The target is a bacterial YdhG-like domain-containing protein.

Target sequence: MTPFESSEVKAVFNQYSPQCKEALLTIRQLIIDTSAELTPHEKLVENLKWNQPTYTAKAGTPIRIGIFEETKIALFFHCQTTLIEQFRELFTDTLVFSKNRAIVMDPTKPLPINDLKLCIQMGLTYHSS

Starting nanobody, numbered sequentially along the chain: EVQLLESGGGEVQPGGSLRLSCAASGFTFSDYEMSWYRQAPGKQREWVSTIDRGGTTYYAESVKGRFTISRDNAKNTLYLQMSSLRAEDTAVYYCAARILVRLSPRWRIYIYFLYWGQGTLVTVKP

Here is the predicted structure of the unmutated complex.
């Protein structure tokens, strides 16, 4: 597990329920690993936005993670991007979405790692091409 | 199916040299960006060097001036020439191949797919 550089972000993770924390830490590591594979020479920025852990690459749009409707978890994307619409087209049968802003998941079930990795990559590179 | 097989690892004295090879099959080699990574015992995997499709090379600061990455597209082979080896270069070295794939014409979605070899051990004796 990659250590936290921000005590504020670490504190937010420590406030989650155990199952949500485990799932969100897994997603955190997936974001960090995907960024390192895409741009090993560039730093991924980890901070808070609206009290949610937020991940931003130089060429991307911010990805936020957190609790959704008390018992679920989500990856959040800016509603003005086209990302959720793109994800719906690519992952209709495997991912659950909320409006134009979130991928929603049950933290008690296996996470769809391969699909999430593709979605994360699309967010981290949203402004490149 | 993409396959990457590293070879050329072994034991070497400090200051010595080794040449690593990575034989690739199951894809059009010239379309891929190729990289070397390494993992020392008890540490996270770290990037070493990259050569892109056009032959432009990039190096981690810790290996600049000592390592040279190259590719032979006719032989589907990636190379890493290592010289002036140090104890801290001891690691399992991994070949990696990356390609940009267009997933949707409507959205112009491009995704990198990354493939890994099984690694070859380099040991620099104290």
């Amino acid at each position: 597990m990659t250590p936290f550089e921000s005590s504020e972000v670490k504190a937010v993770f420590n406030q989650y329920s155990p199952q949500c924390k485990e799932a969100l830490l897994t997603i955190r590591q997936l974001i960090i690993d995907t960024s390192a594979e895409l741009t090993p020479h560039e730093k991924l920025v980890e901070n808070l936005k609206w009290n949610q852990p937020t991940y931003t690459a130089k060429a991307g749009t911010p990805i936020r993670i957190g609790i959704f409707e008390e018992t679920k978890i989500a990856l959040f994307f800016h509603c003005q991007t086209t990302l959720i619409e793109q994800f719906r087209e690519l992952f209709t049968d495997t991912l659950v979405f909320s409006k134009n802003r979130a991928i929603v998941m049950d933290p008690t079930k296996p996470l769809p790692i391969n699909d999430l990795k593709l979605c994360i990559q699309m967010g981290l590179t949203y402004h490149s091409s | 199916e993409v396959q990457l097989l590293e070879s050329g690892g072994g034991e070497v004295q400090p200051g010595g040299s080794l040449r690593l090879s990575c034989a690739a099959s199951g894809f059009t080699f010239s379309d891929y960006e190729m990289s070397w990574y390494r993992q020392a015992p008890g540490k996270q995997r770290e990037w070493v060097s990259t050569i892109d499709r056009g032959g432009t090379t990039y190096y981690a600061e810790s290996v600049k001036g000592r390592f040279t990455i190259s590719r032979d597209n006719a032989k589907n082979t990636l190379y890493l020439q290592m010289s002036s080896l140090r104890a801290e270069d001891t690691a399992v070295y991994y070949c990696a191949a990356r390609i940009l794939v267009r997933l949707s014409p409507r959205w112009r979605i491009y995704i990198y797919f990354l493939y890994w070899g099984q690694g070859t051990l380099v040991t620099v004796k104290p």

All structures and binding effects described here are predicted by computation, not measured in a laboratory.

## Trial 1: Three CDR3 positions

In the binder's CDR3 loop, I109 lies against target Q86, L90 and M122, I111 against Q121 and M122, and L114 against E37. What does I109G+I111W+L114F do?

Result: Predicted affinity increases greatly, and this variant becomes the current lead. The binder shifts, and W111 meets target L90, F91, L118 and M122, while G109 and F114 make only light contact. No single mutation can take the credit.

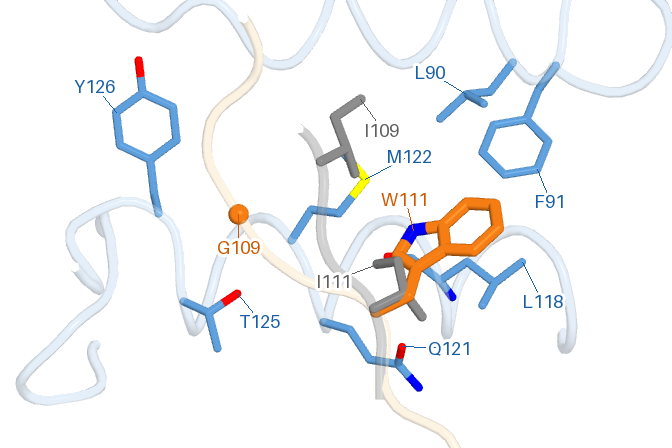
I111W and I109G, with old side chains gray, new ones orange, and target residues including L90, L118 and M122 blue. In every panel, a dashed line is a polar contact in that particular model; a bond that most other predictions lack is treated as absent in the text.

## Trial 2: Positions 108, 109 and 112

Binder R108 contacts target Q86 and Y126, G109 grazes M122, T125 and Y126, and Y112 engages E37, L38 and Q121. How does R108K+G109R+Y112S fare?

Result: It scores far below the current lead, with no reliable placement on the target. Crowding at 109 or losing the ring at 112 could be responsible.

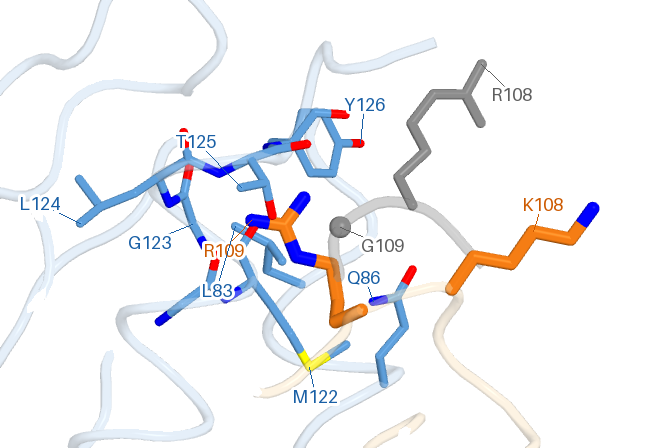
G109R and R108K laid onto the earlier pose, near target Q86, M122 and Y126.

## Trial 3: Isoleucine at 111

Binder W111 touches target L90, F91, L118 and M122 and hydrogen-bonds to the L118 backbone. What happens when W111I restores isoleucine?

Result: Predicted affinity increases sharply, making this the current lead. I111 rests against target L118 and M122, and binder Y110 gains a backbone hydrogen bond with M122. The smaller side chain may let the loop seat better. The earlier gain therefore seems to come from I109G, L114F or both.

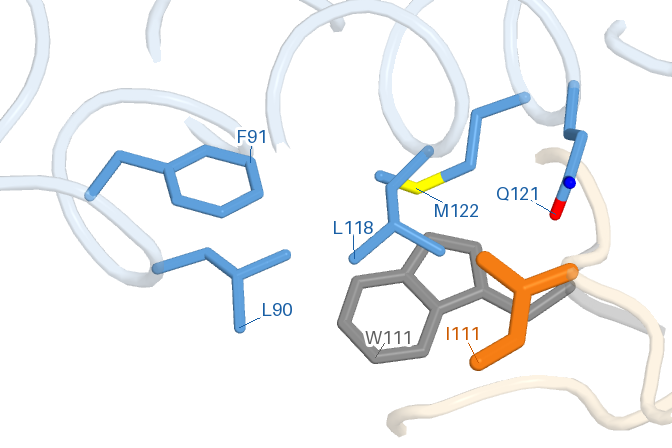
W111I beside target L90, F91, L118 and M122.

## Trial 4: Lysine at 110

Binder Y110 lies along target T125 and S128 and forms hydrogen bonds with M122, T125 and S129. What follows from Y110K?

Result: Predicted affinity decreases. Lysine keeps the bonds to T125 and S129 but loses the M122 backbone bond and the packing against T125. The ring probably helps hold the loop in position.

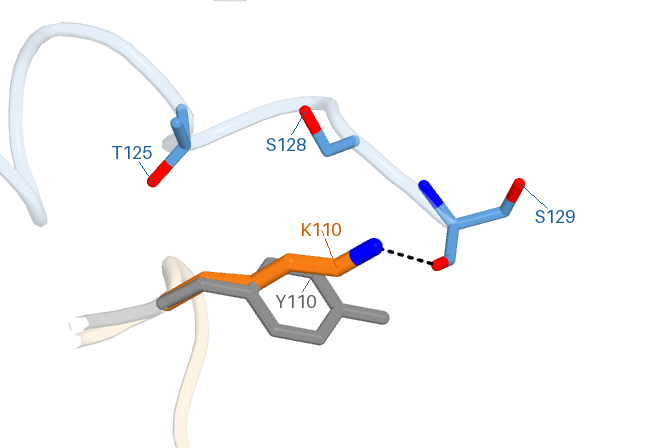
Y110K beside target T125, S128 and S129.

## Trial 5: Tyrosine at 111

Binder I111 sits against L118 and M122 on a target helix. How does this patch respond to I111Y?

Result: The variant scores far below the current lead and has no dependable binding pose. Together with the tryptophan comparison, this suggests that aromatic rings are too bulky here.

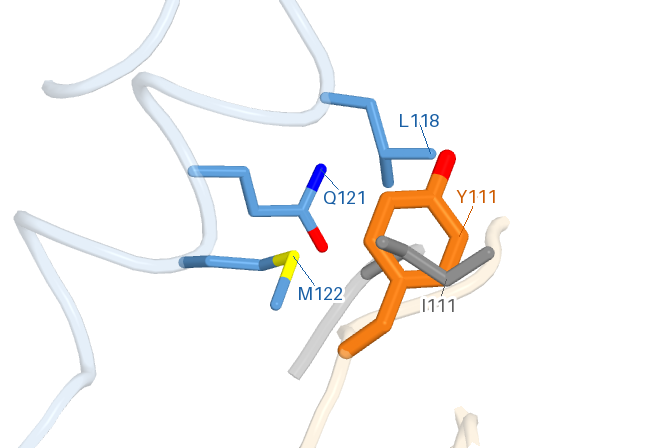
I111Y beside target L118, Q121 and M122.

## Trial 6: Positions 107, 109 and 112

Binder W107 covers target Q86, E89 and L90, G109 skims the surface near M122, and Y112 hydrogen-bonds to E37 and K117. Where does W107I+G109I+Y112F land?

Result: Predicted affinity decreases steeply. The binder shifts, I107 loses target Q86, and I109 meets Q86 and M122. Lacking a hydroxyl, F112 keeps only its backbone bond to target Q121. Lost polar contacts and added bulk at 109 may both contribute.

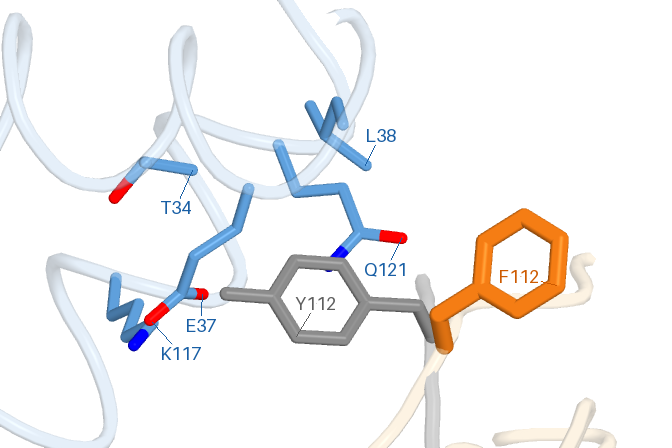
Y112F among target E37, L38, K117 and Q121.

## Trial 7: Histidine at 58

In the binder's CDR2, Y58 leans on H41 in a target loop. What is the effect of Y58H?

Result: Predicted affinity is essentially unchanged, and the current lead keeps Y58. Histidine preserves the H41 contact, so a smaller ring appears sufficient.

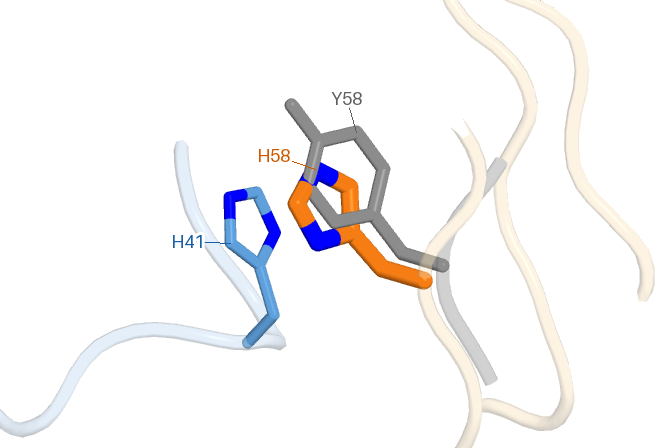
Y58H beside target H41.

## Trial 8: Positions 107, 109 and 111

Binder W107 contacts target Q86, E89 and L90, G109 brushes M122, and I111 meets L118 and M122. What comes of W107L+G109Y+I111Y?

Result: It scores far below the current lead, and its placement is uncertain. I111Y alone behaves similarly, so the other mutations cannot be judged.

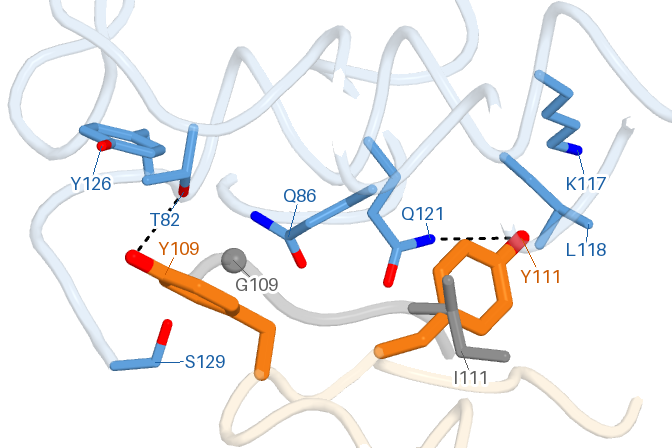
I111Y and G109Y near target Q86, L118, Q121 and Y126.

## Trial 9: Positions 106 and 111

Binder R106 forms a salt bridge with target E89, while I111 covers L118 and M122. How does R106L+I111S compare?

Result: There is a large decrease in predicted affinity. Uncharged L106 makes no lasting contact, and S111 trades the hydrophobic patch for a hydrogen bond to target Q121. Binder Y112 also loses its bonds to K117 and Q121. Either mutation could be costly.

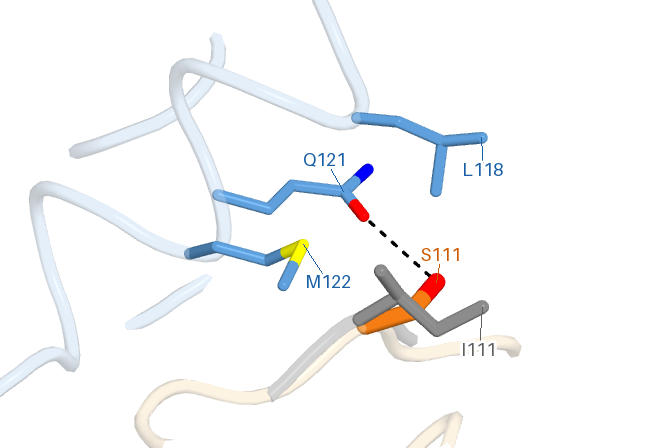
I111S beside target L118, Q121 and M122.

## Trial 10: Threonine at 58, glutamine at 110

Binder Y58 touches target H41, and Y110 engages M122, T125, S128 and S129. What does Y58T+Y110Q do?

Result: Predicted affinity decreases greatly. T58 only grazes H41, and Q110 retains just the backbone bond to T125. Binder Y112 loses its bonds to target E37 and K117, suggesting that the disturbance spreads along the loop.

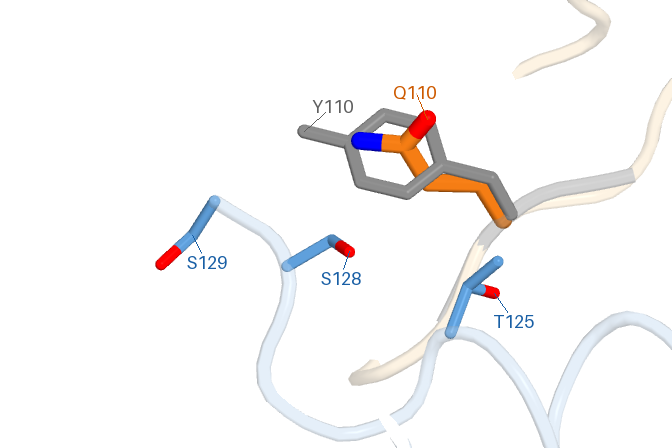
Y110Q beside target T125, S128 and S129.

## Trial 11: Methionine at 58, asparagine at 110

Take the same binder tyrosines, one against target H41 and the other along T125 and S128. What about Y58M+Y110N?

Result: This pair scores below the current lead. M58 maintains the H41 contact, while N110 keeps only the backbone bond to T125. Methionine's reach may explain the milder loss than in trial 10, although both positions differ.

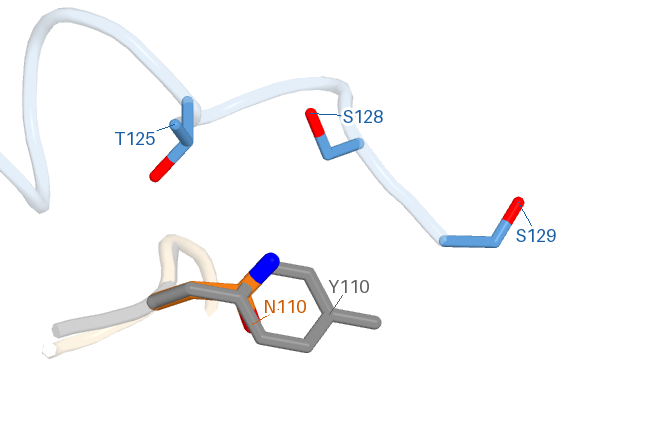
Y110N beside target T125, S128 and S129.

## Trial 12: Tyrosines at 108 and 111

Binder R108 rests on target Y126 and bonds through its backbone to Q86, while I111 contacts L118 and M122. How does R108Y+I111Y fare?

Result: Predicted affinity decreases sharply, and no trustworthy pose emerges. I111Y could account for this by itself, leaving the effect of R108Y unknown.

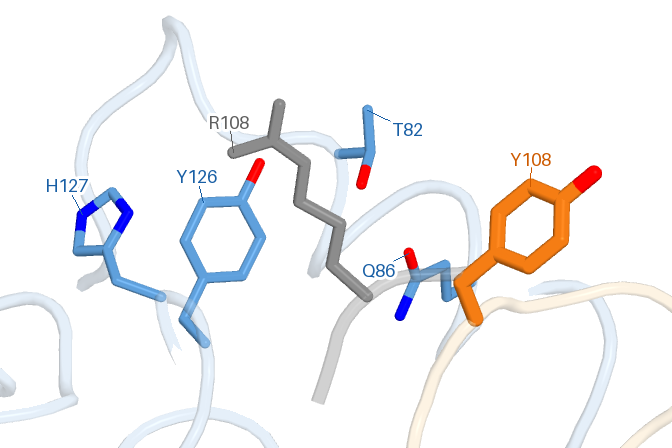
R108Y laid onto the earlier pose, near target T82, Q86, Y126 and H127.

## Trial 13: Threonine at 111

Binder I111 presents a branched hydrocarbon to target L118 and M122. What happens with I111T, which is also branched but smaller and polar?

Result: The variant scores far below the current lead. Like serine, threonine leaves the patch and hydrogen-bonds to target Q121, which loses its bond to the binder's Y112 backbone. A polar contact apparently cannot replace hydrophobic packing here.

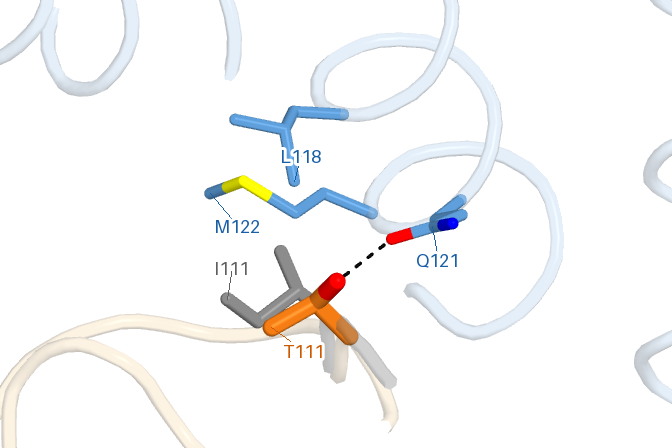
I111T beside target L118, Q121 and M122.

## Trial 14: Positions 107 and 108

Binder W107 spans target Q86, E89 and L90, and R108 contacts Q86 and Y126. What does W107N+R108T bring?

Result: Predicted affinity decreases greatly. N107 hydrogen-bonds to Q86 and E89, but T108 hardly reaches Q86. The binder shifts, losing its R106 salt bridge and Y110 backbone bonds, so the larger side chains may brace the loop.

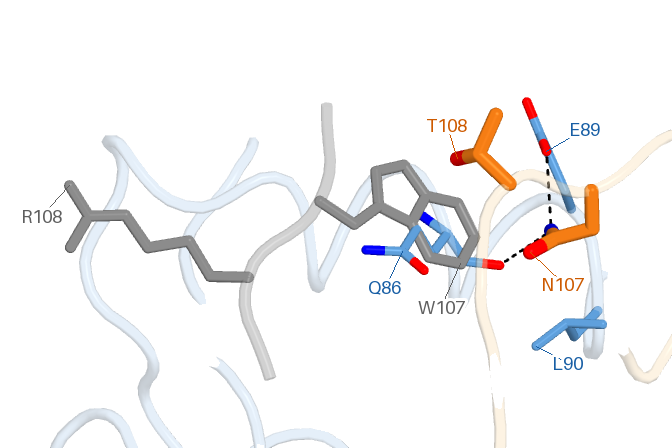
W107N and R108T near target Q86, E89 and L90, with the old binder laid onto the new pose.

## Trial 15: Positions 100, 102 and 111

In CDR3, binder L100 brushes target L38, R102 skims S128 and S129, and I111 meets L118 and M122. Where does L100F+R102K+I111P land?

Result: It scores far below the current lead. F100 and K102 make no persistent contact, while P111 still covers the patch. Binder Y110 loses its bond with target M122, and R106 its salt bridge. Proline may distort the backbone, though its effect is not isolated.

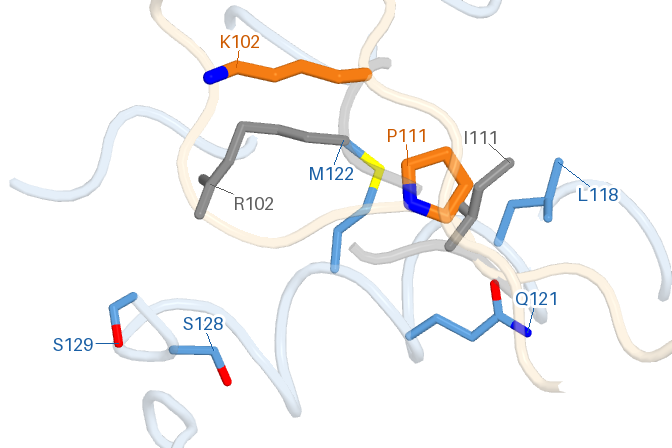
I111P and R102K near target L118, M122, S128 and S129.

## Trial 16: Positions 98, 107 and 110

In CDR3, binder R98 hydrogen-bonds to the target backbone at E37 and L38, W107 covers Q86, E89 and L90, and Y110 lies along T125 and S128. What does R98K+W107Y+Y110K do?

Result: Predicted affinity decreases. K98 keeps the L38 bond, Y107 adds one to E89, and K110 again lacks the M122 backbone bond. Y110K, unfavorable alone, is a plausible cause.

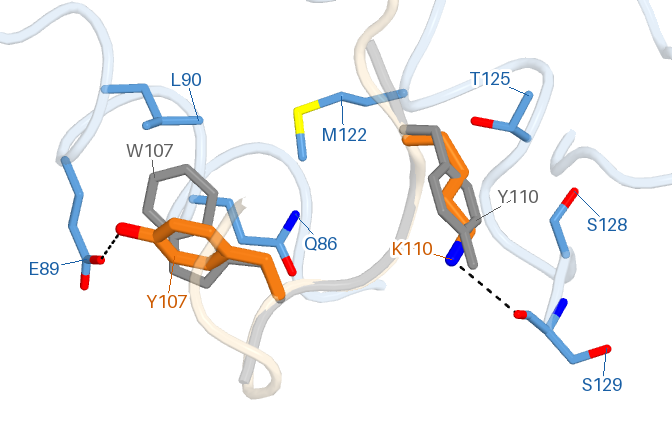
Y110K and W107Y near target E89, L90, M122 and T125.

## Trial 17: Serine at 31

Binder D31, in CDR1, has no consistent contact with the target. What is the effect of D31S?

Result: Predicted affinity stays about level, and the current lead stands. Serine makes no lasting contact either, which probably explains why removing the charge matters little.

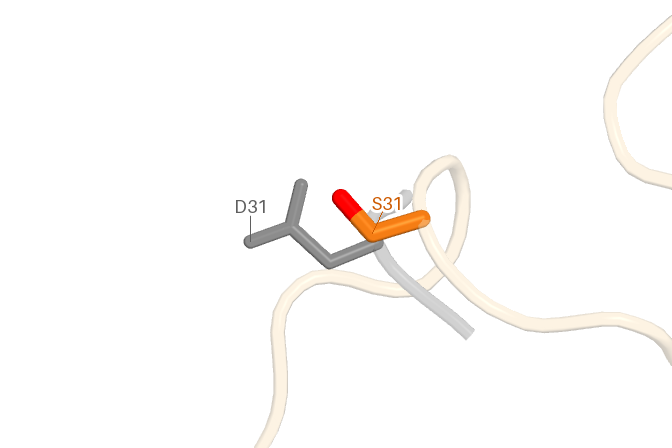
D31S, with no target residue close enough to be drawn.

## Trial 18: Positions 98 and 107

Binder R98 bonds to the backbone of target E37 and L38, and W107 rests on Q86, E89 and L90. How does R98K+W107Y fare?

Result: Predicted affinity increases, and this becomes the current lead. K98 keeps both bonds, Y107 preserves the packing while hydrogen-bonding to E89, and binder R102 gains a bond to the target's S128 backbone. The tyrosine hydroxyl may supply the gain, but neither mutation is tested alone. Comparison with trial 16 points to Y110K as the liability there.

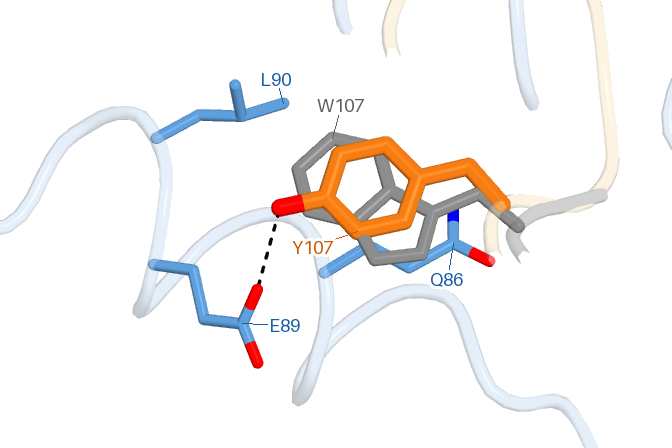
W107Y beside target Q86, E89 and L90.

## What this target wants

The best design overall carries R98K+W107Y+I109G+L114F, and its predicted affinity is far above that of the start.

Final sequence: EVQLLESGGGEVQPGGSLRLSCAASGFTFSDYEMSWYRQAPGKQREWVSTIDRGGTTYYAESVKGRFTISRDNAKNTLYLQMSSLRAEDTAVYYCAAKILVRLSPRYRGYIYFFYWGQGTLVTVKP

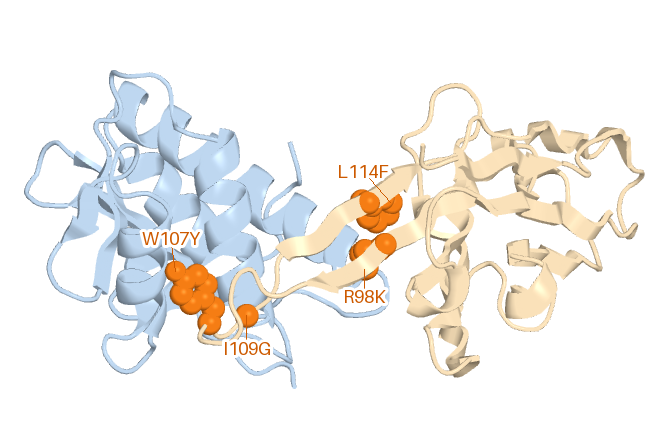
The whole final complex, with the target pale blue, the binder pale orange, and side chains that differ from the start as orange spheres.

The predictions favor an interface carried by the binder's CDR3. The clearest preferences are a medium-sized hydrophobic side chain, isoleucine, at 111 against target L118, and tyrosine at 110 along target T125 and S128.

Combined mutations give less direct support for tyrosines at binder 107 and 112, which pair ring packing with hydrogen bonds to target E89 and to E37 and K117, respectively. They also favor glycine at 109, arginines at 106 and 108 facing target E89 and Y126, and a hydrogen-bond donor such as lysine at 98. Outside CDR3, binder W47 contacts target P40 and H41, and either tyrosine or histidine serves at binder 58.

The predictions argue against aromatic or small polar residues at binder 111, against replacing Y110 with a flexible polar side chain and, more tentatively, against bulk at 109. A new hydrogen bond or a larger contact is not expected to help if it unseats the neighboring residues of the loop.